# Designing a minibinder for a Thermoanaerobacter transcriptional antiterminator

Target, a transcriptional antiterminator from Thermoanaerobacter (possibly a single domain): MYRVIKVLNNNVCMAKDDKNVECIVVGKGIGFGKRPGDIIEEDKLEKIFYVQEDVNKIKFSELMEKIRGDVIGIAEEIIAMAERIKSKKLNEHIHIALADHIAFAIERINMGIEIKTLLI

Starting minibinder: MSISEQFDEFMRRYGKTPKQRRVIRRFFRFIAYSDDVDEALDAIEEILESGNEEELEELLEKYEELDEAIEEALEEAKRRQ

The predicted pose of the binder on its target:
């Protein structure tokens, strides 16, 4: 049983399990109409992500404070799609790395720093 | 090897279809300024090797949502000035 801590978007929530351990839950419609304290509909659950290393928990928590929840939610959906395509879990570091890259890009654009991209 | 050289190599090896090329462009947009890209490069390589066209299209749609969310966040920051 999973309880909502925060809805990131319609498809992604932060939640706690029965042992009060924080996780990210991903599934189509899993966050729709939900509020903190609500129970996750487990039939919509596609993926659960637990941050295992303590240093990564701190880093992820800091990123959650810097970046809008809906942006984090989209990033977690991308990771879940990649894992589905690959048919296995990616390294825990990808959750941190993707969010960190997004935060870095946003900070540079906000400060007016010109960012050269490989994409034209 | 630079990020630019890695991009050209990925395009040559894995950019066989328009969708694959778009996946490569979107992914490299976000890692261009990172110091540690090896895990990210390994992940995208596996996705390009394994993904079918429908899966790649779904992934591209999510990247477009991400780009829109980032642009909205930027415009909010400008309004707070």
């Amino acid at each position: 049983m999973y309880r909502v801590i925060k809805v990131l978007n319609n498809n992604v929530c932060m939640a706690k399990d029965d042992k009060n351990v924080e996780c990210i839950v991903v599934g189509k419609g899993i966050g729709f109409g939900k509020r903190p304290g609500d129970i996750i509909e487990e039939d919509k659950l596609e993926k659960i992500f637990y941050v295992q290393e303590d240093v990564n928990k701190i880093k992820f928590s800091e990123l959650m404070e810097k970046i809008r929840g809906d942006v984090i939610g989209i990033a977690e959906e991308i990771i879940a799609m990649a894992e589905r395509i690959k048919s296995k879990k990616l390294n825990e570091h990808i959750h941190i790395a993707l969010a960190d890259h997004i935060a870095f890009a946003i900070e540079r654009i906000n400060m007016g720093i010109e960012i050269k991209t490989l994409l034209i | 090897m630079s990020i630019s050289e890695q991009f050209d190599e990925f395009m040559r090896r894995y950019g066989k279809t328009p969708k694959q090329r778009r996946v490569i462009r979107r992914f490299f947009r976000f890692i261009a300024y990172s110091d540690d890209v090896d895990e990210a490069l390994d992940a995208i390589e596996e996705i390009l090797e394994s993904g079918n066209e429908e899966e790649l299209e779904e992934l591209l749609e999510k990247y477009e949502e991400l780009d829109e969310a980032i642009e909205e966040a930027l415009e909010e920051a400008k309004r707070r000035q």

Every structure here is computed, and every verdict on binding is inferred from those structures rather than measured.

1. Will the target be held less tightly after the binder substitutions F30L and Y63M? Prediction: no, more tightly. Binder F30 grazes target H101, whereas L30 grazes I102, and M63 gives up the hold that Y63 has on target I78. Other contacts disappear too, so the interface does not explain the gain. This candidate becomes the parent sequence, the best so far, on which new candidates are built and against which they are judged.

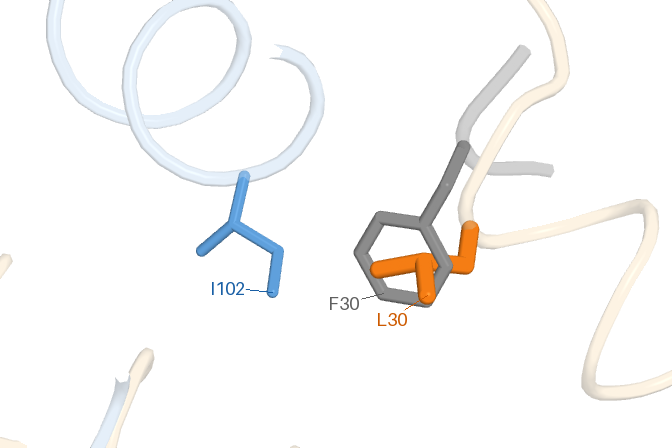
F30L beside target I102, with the old side chain in gray, the new one in orange and the target in blue. The close-ups each come from a single predicted structure, whose polar contacts are dashed; the description keeps to bonds found in a majority of the models.

2. Can you tell whether A69E with Q81R gives the target a stronger partner than the parent sequence? Prediction: a far weaker one. Binder A69 lies lightly against target R68, D70, V71 and I74, while Q81 has no lasting contact. The candidate cannot be placed reliably on the target. Glutamate may crowd this spot and repel target D70, though Q81R cannot be cleared of blame.

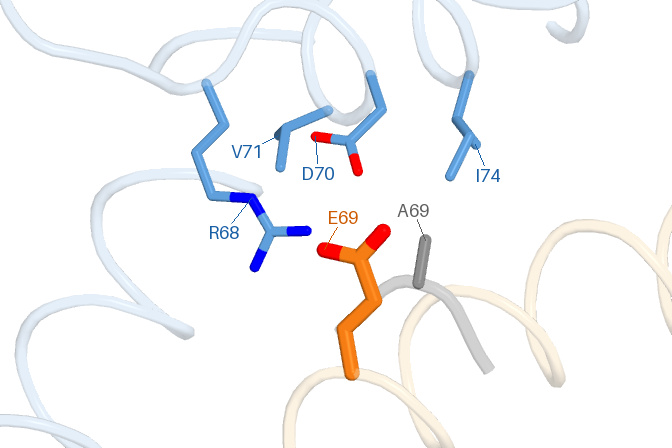
A69E with target R68, D70, V71 and I74.

3. Do E58L and A69K weaken binding? Prediction: yes, they do. Binder L58 loses the salt bridge from E58 to target R84 and only brushes M81. K69 gains a salt bridge to target D70 and meets I74, but brings its positive charge near R68. The new ion pair may not repay the lost one and the added repulsion.

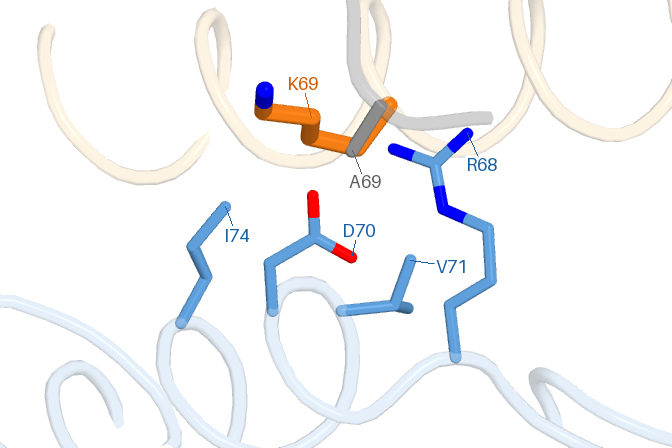
A69K with target R68, D70, V71 and I74.

4. Is the candidate with K62A and E72D a stronger binder? Prediction: no, it is much weaker. In the parent sequence, K62 forms a salt bridge with target E77, and E72 forms one with R68 while lying near the acidic D70. No dependable complex emerges for the candidate. Alanine cannot pair with E77, and aspartate keeps the negative charge on a shorter arm, so either could contribute.

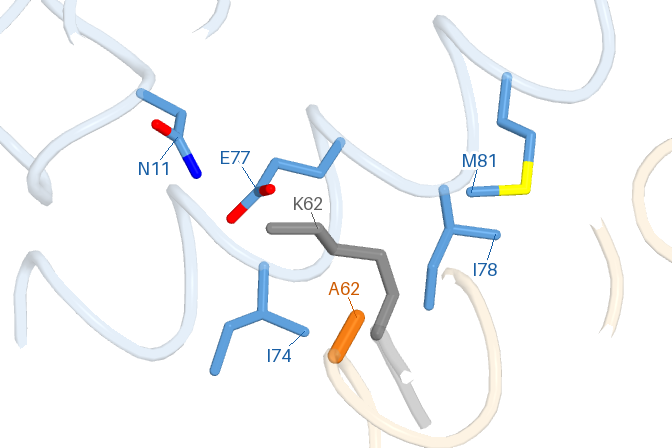
K62A with target I74, E77, I78 and M81.

5. Will the target be bound less tightly after I47W, L66W and A69R? Prediction: yes, far less tightly. Binder I47 rests against target M81, A82 and I85, and L66 against I74 and I102. The candidate's placement is uncertain. All three substitutions add bulk where the binder already meets target helices, so overcrowding is plausible.

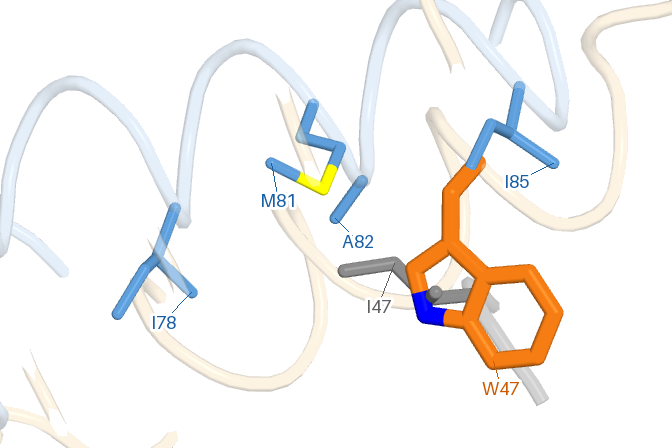
I47W, overlaid on the parent sequence's pose, with target I78, M81, A82 and I85.

6. Do A43I, E55D and L66M give the target a stronger partner? Prediction: yes, a stronger one. Where binder A43 makes only glancing contact, I43 settles against target I94 and L98. Flexible M66 keeps target I74 and I102 and adds V71 and A75, while D55 preserves the salt bridge to R84. Fuller hydrophobic packing probably helps, though no single substitution can claim the credit. This becomes the parent sequence.

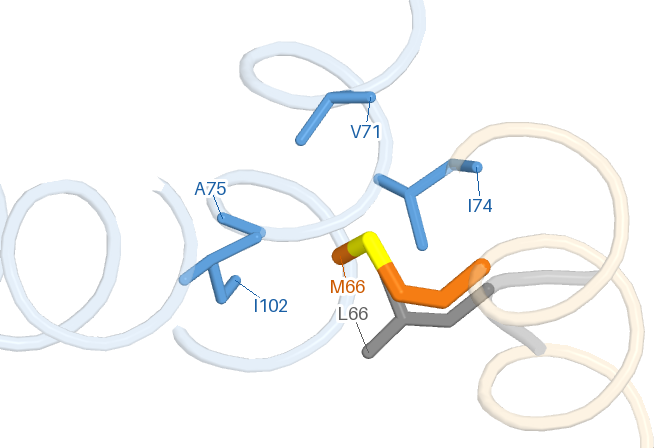
L66M with target V71, I74, A75 and I102.

7. Do E46K and E72A weaken binding? Prediction: no, it looks unaffected. Binder K46 stays against target K86 and reaches L90, while binder E49 and S50 pick up polar contacts with K86. A72 loses the salt bridge to target R68 but also escapes the like charge of D70. Gains and losses may cancel, and the parent sequence stays.

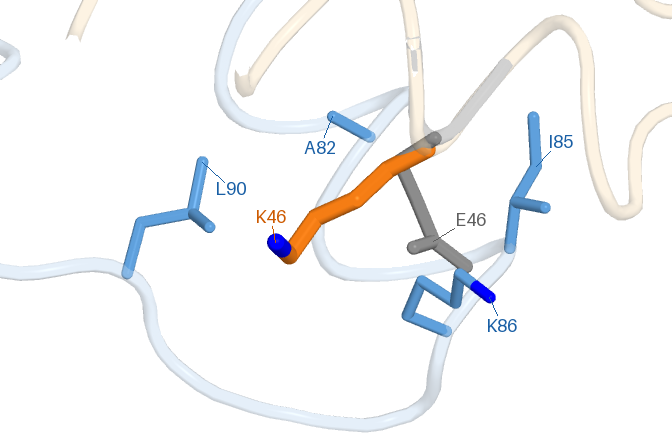
E46K with target A82, I85, K86 and L90.

8. Does the candidate with R29N and I47G bind more strongly? Prediction: no, far more weakly. Binder R29 lies along target L119, and I47 covers M81, A82 and I85. The candidate finds no convincing position on the target. Asparagine has less reach than arginine, and glycine removes a hydrophobic side chain and tends to loosen a helix.

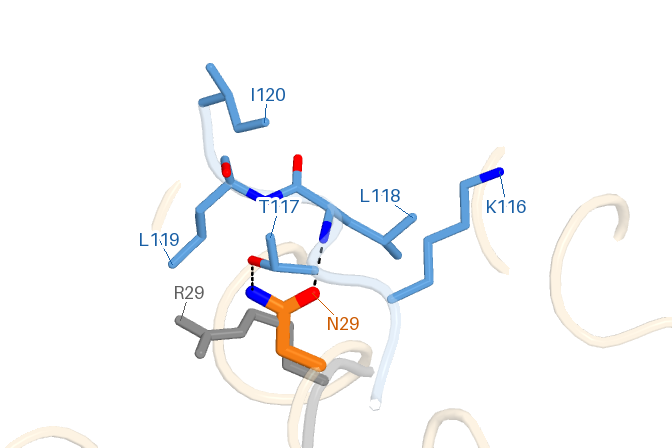
R29N with target L118, L119 and I120.

9. Will the target be held less tightly after F7L and I31Y? Prediction: yes, less tightly. Binder L7 no longer reaches target L119, as F7 does. Y31 meets target H101 just as I31 does, but binder Y33 loses F104. A new contact between binder A32 and target L118 apparently cannot make up for the missing aromatic packing.

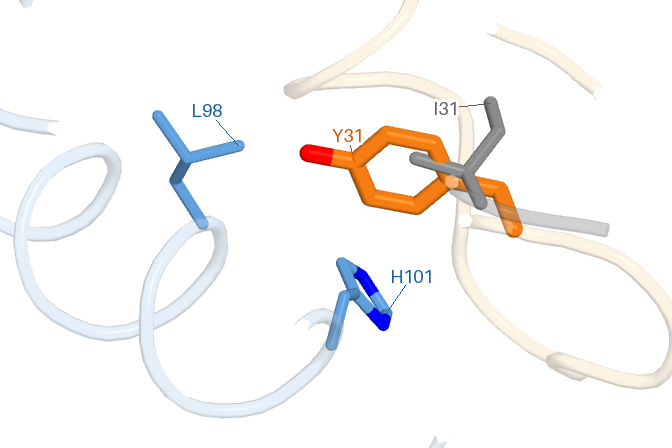
I31Y with target L98 and H101.

10. Can you tell whether Y33A, A69G and A73I make a stronger partner for the target? Prediction: an equivalent one. Binder Y33 spreads across target F104, A105, R108, I109, I113 and I115, of which A33 keeps only F104 and R108. G69 stays in light contact, while I73 presses against target R68 and I106. That added packing may offset the loss, or the tyrosine may matter less than its footprint suggests. The parent sequence is kept.

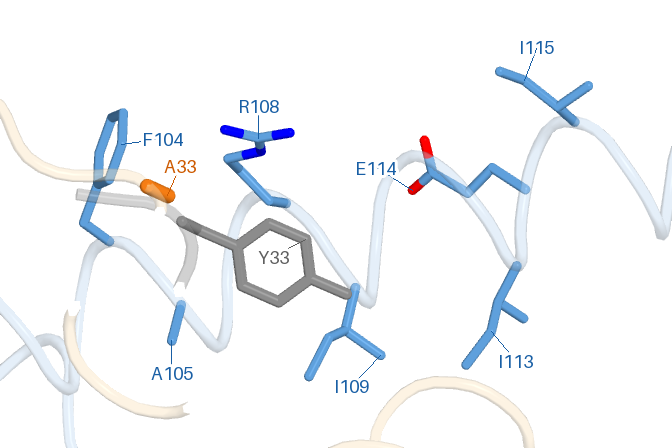
Y33A with target F104, A105, R108, I109, I113 and I115.

11. Do F7A, E72A and L74M weaken binding? Prediction: yes, they do. Binder A7 loses target L119, A72 loses the salt bridge to R68, and M74 keeps I109 but lets go of N110. Since E72A also appears in candidate 7, which holds level, suspicion falls more on the other two. Both replacements of F7 forfeit the same contact.

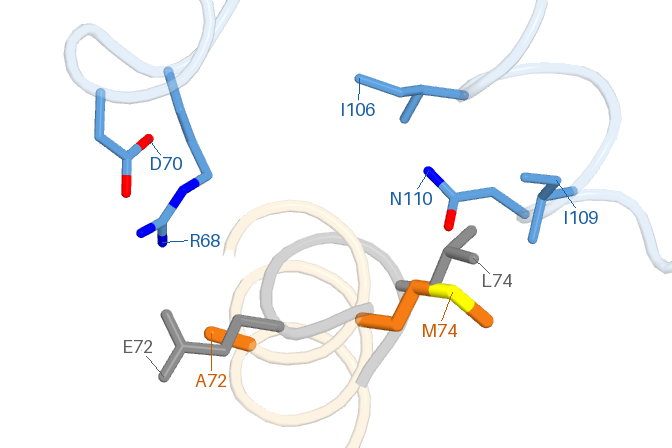
L74M and E72A with target R68, D70, I106, I109 and N110.

12. Is the candidate with F28M and E72K a stronger binder? Prediction: yes, much stronger. Binder M28 skims target L119, as F28 does. K72 trades a salt bridge with target R68 for side-chain packing against it, despite their like charges, and removes the repulsion with D70. Elsewhere, binder R25 hydrogen-bonds to the backbone of target I120, E46 reaches L90, and E49 pairs with K86. These indirect gains may matter, since the local changes hardly explain so large an effect. This becomes the parent sequence.

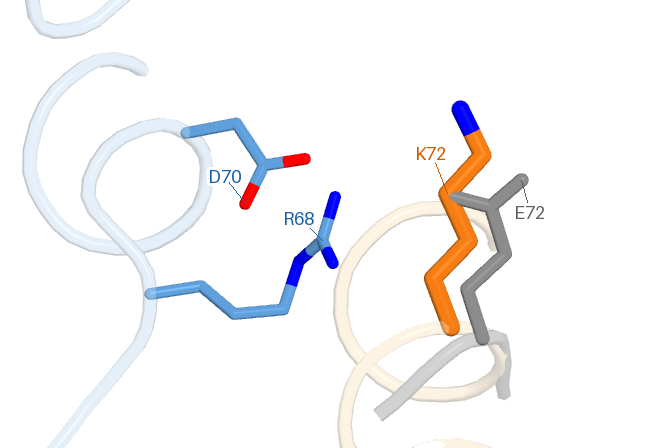
E72K with target R68 and D70.

13. Will the target be bound less tightly after A32S, I47V and E58S? Prediction: yes, less tightly. Binder S32 has a looser hold on target I115 than A32, the shorter V47 loses M81, and S58 loses the salt bridge to R84. Binder R25 also releases target I120. Several small losses probably add up.

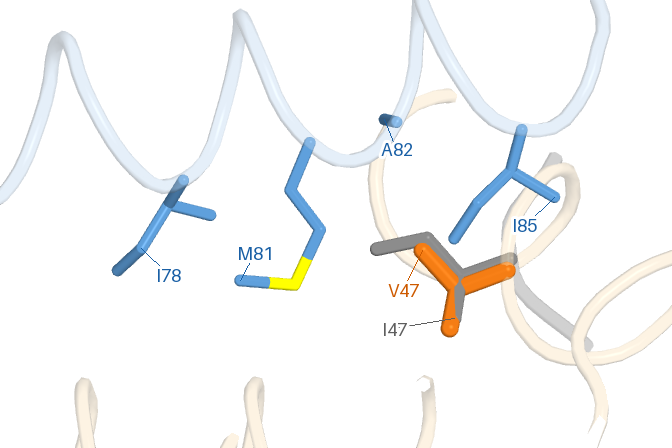
I47V with target I78, M81, A82 and I85.

14. Do E58R and A69L give the target a stronger partner? Prediction: no, a far weaker one. Binder R58 now faces target R84 with a like charge and pairs with the binder's own E46 instead. L69 brushes several target residues but loses the snug fit of A69 against V71, as does binder M66. Repulsion and crowding may both contribute.

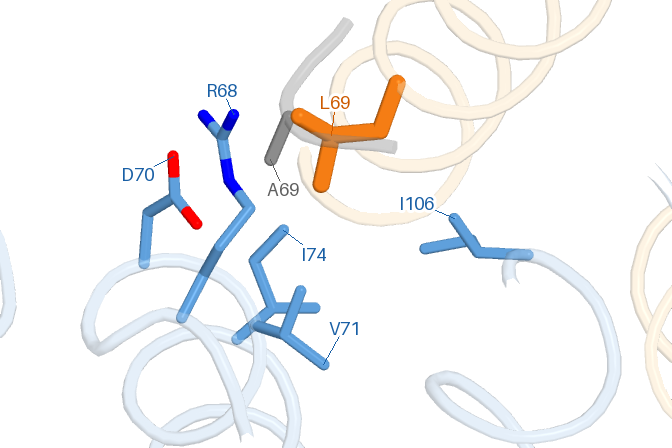
A69L with target R68, D70, V71, I74 and I106.

15. Do E58R, M66L and I70L weaken binding? Prediction: yes, greatly. Binder R58 again turns a salt bridge with target R84 into a repulsion. L66 loses target V71 and A75, and L70 shifts from I102 toward I109 while keeping I106. Alongside the charge reversal, the result suggests that shape matters even among similar hydrophobic side chains.

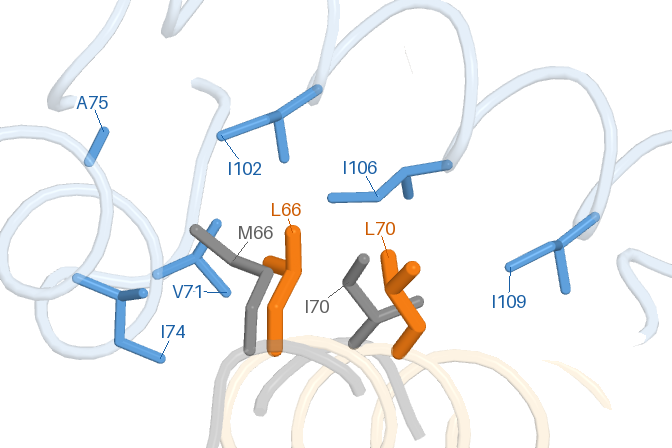
M66L and I70L with target V71, I74, A75, I102, I106 and I109.

16. Does the candidate with M66L and L74E bind more strongly? Prediction: no, much more weakly. Binder L66 loses target A75. E74 keeps I109 but loses I106 and N110, placing a charge on a largely hydrophobic patch, which is probably costly. As in the previous two candidates, binder R25 loses its hydrogen bond to target I120 and A32 leaves I115.

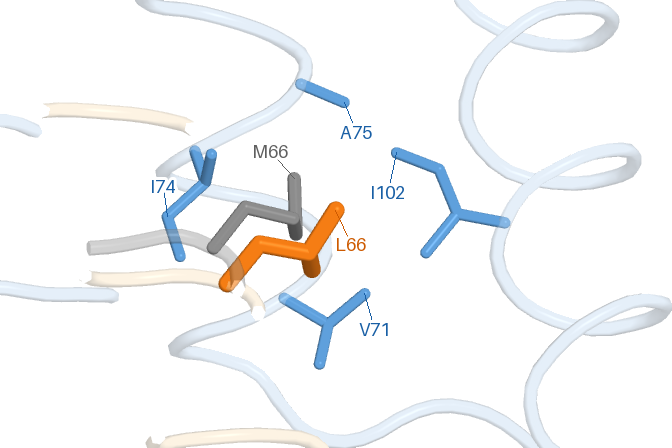
M66L with target V71, I74, A75 and I102.

The best design overall is candidate 12, which carries F28M, F30L, A43I, E55D, Y63M, L66M and E72K. It has a confidently modelled interface and is predicted to bind far better than the start.

Final sequence: MSISEQFDEFMRRYGKTPKQRRVIRRFMRLIAYSDDVDEALDIIEEILESGNEEDLEELLEKMEEMDEAIEKALEEAKRRQ

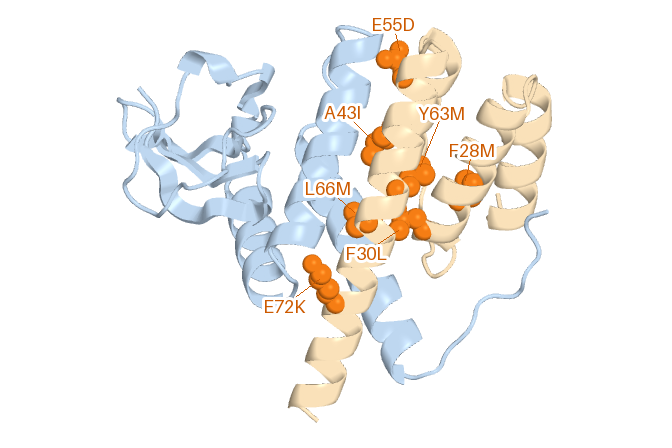
The final complex, with the target in pale blue, the binder in pale orange and the side chains that differ from the start as orange spheres.

The predictions favor a well-fitted hydrophobic core, though every substitution is tested in company and the individual preferences are inferences. Binder I43 covers target I94 and L98, and I47 covers M81, A82 and I85. M66 reaches V71, I74, A75 and I102, while I70 and L74 extend the patch across I106 and I109. Toward the target's end, an aromatic side chain at binder position 7 appears to suit L119, and R25 holds the backbone of I120.

Around this core, the predictions favor acidic side chains at binder positions 55 and 58 facing target R84, lysine at 62 facing E77, and a small residue at 69. Position 72 can do without its salt bridge and is lysine in the best design, and alanine at 33 is tolerated alongside G69 and I73. They argue against a positive charge at 58, anything long or charged at 69, a charge at 74, tryptophan at 47 or 66, and shrinking the side chains at 7 or 47.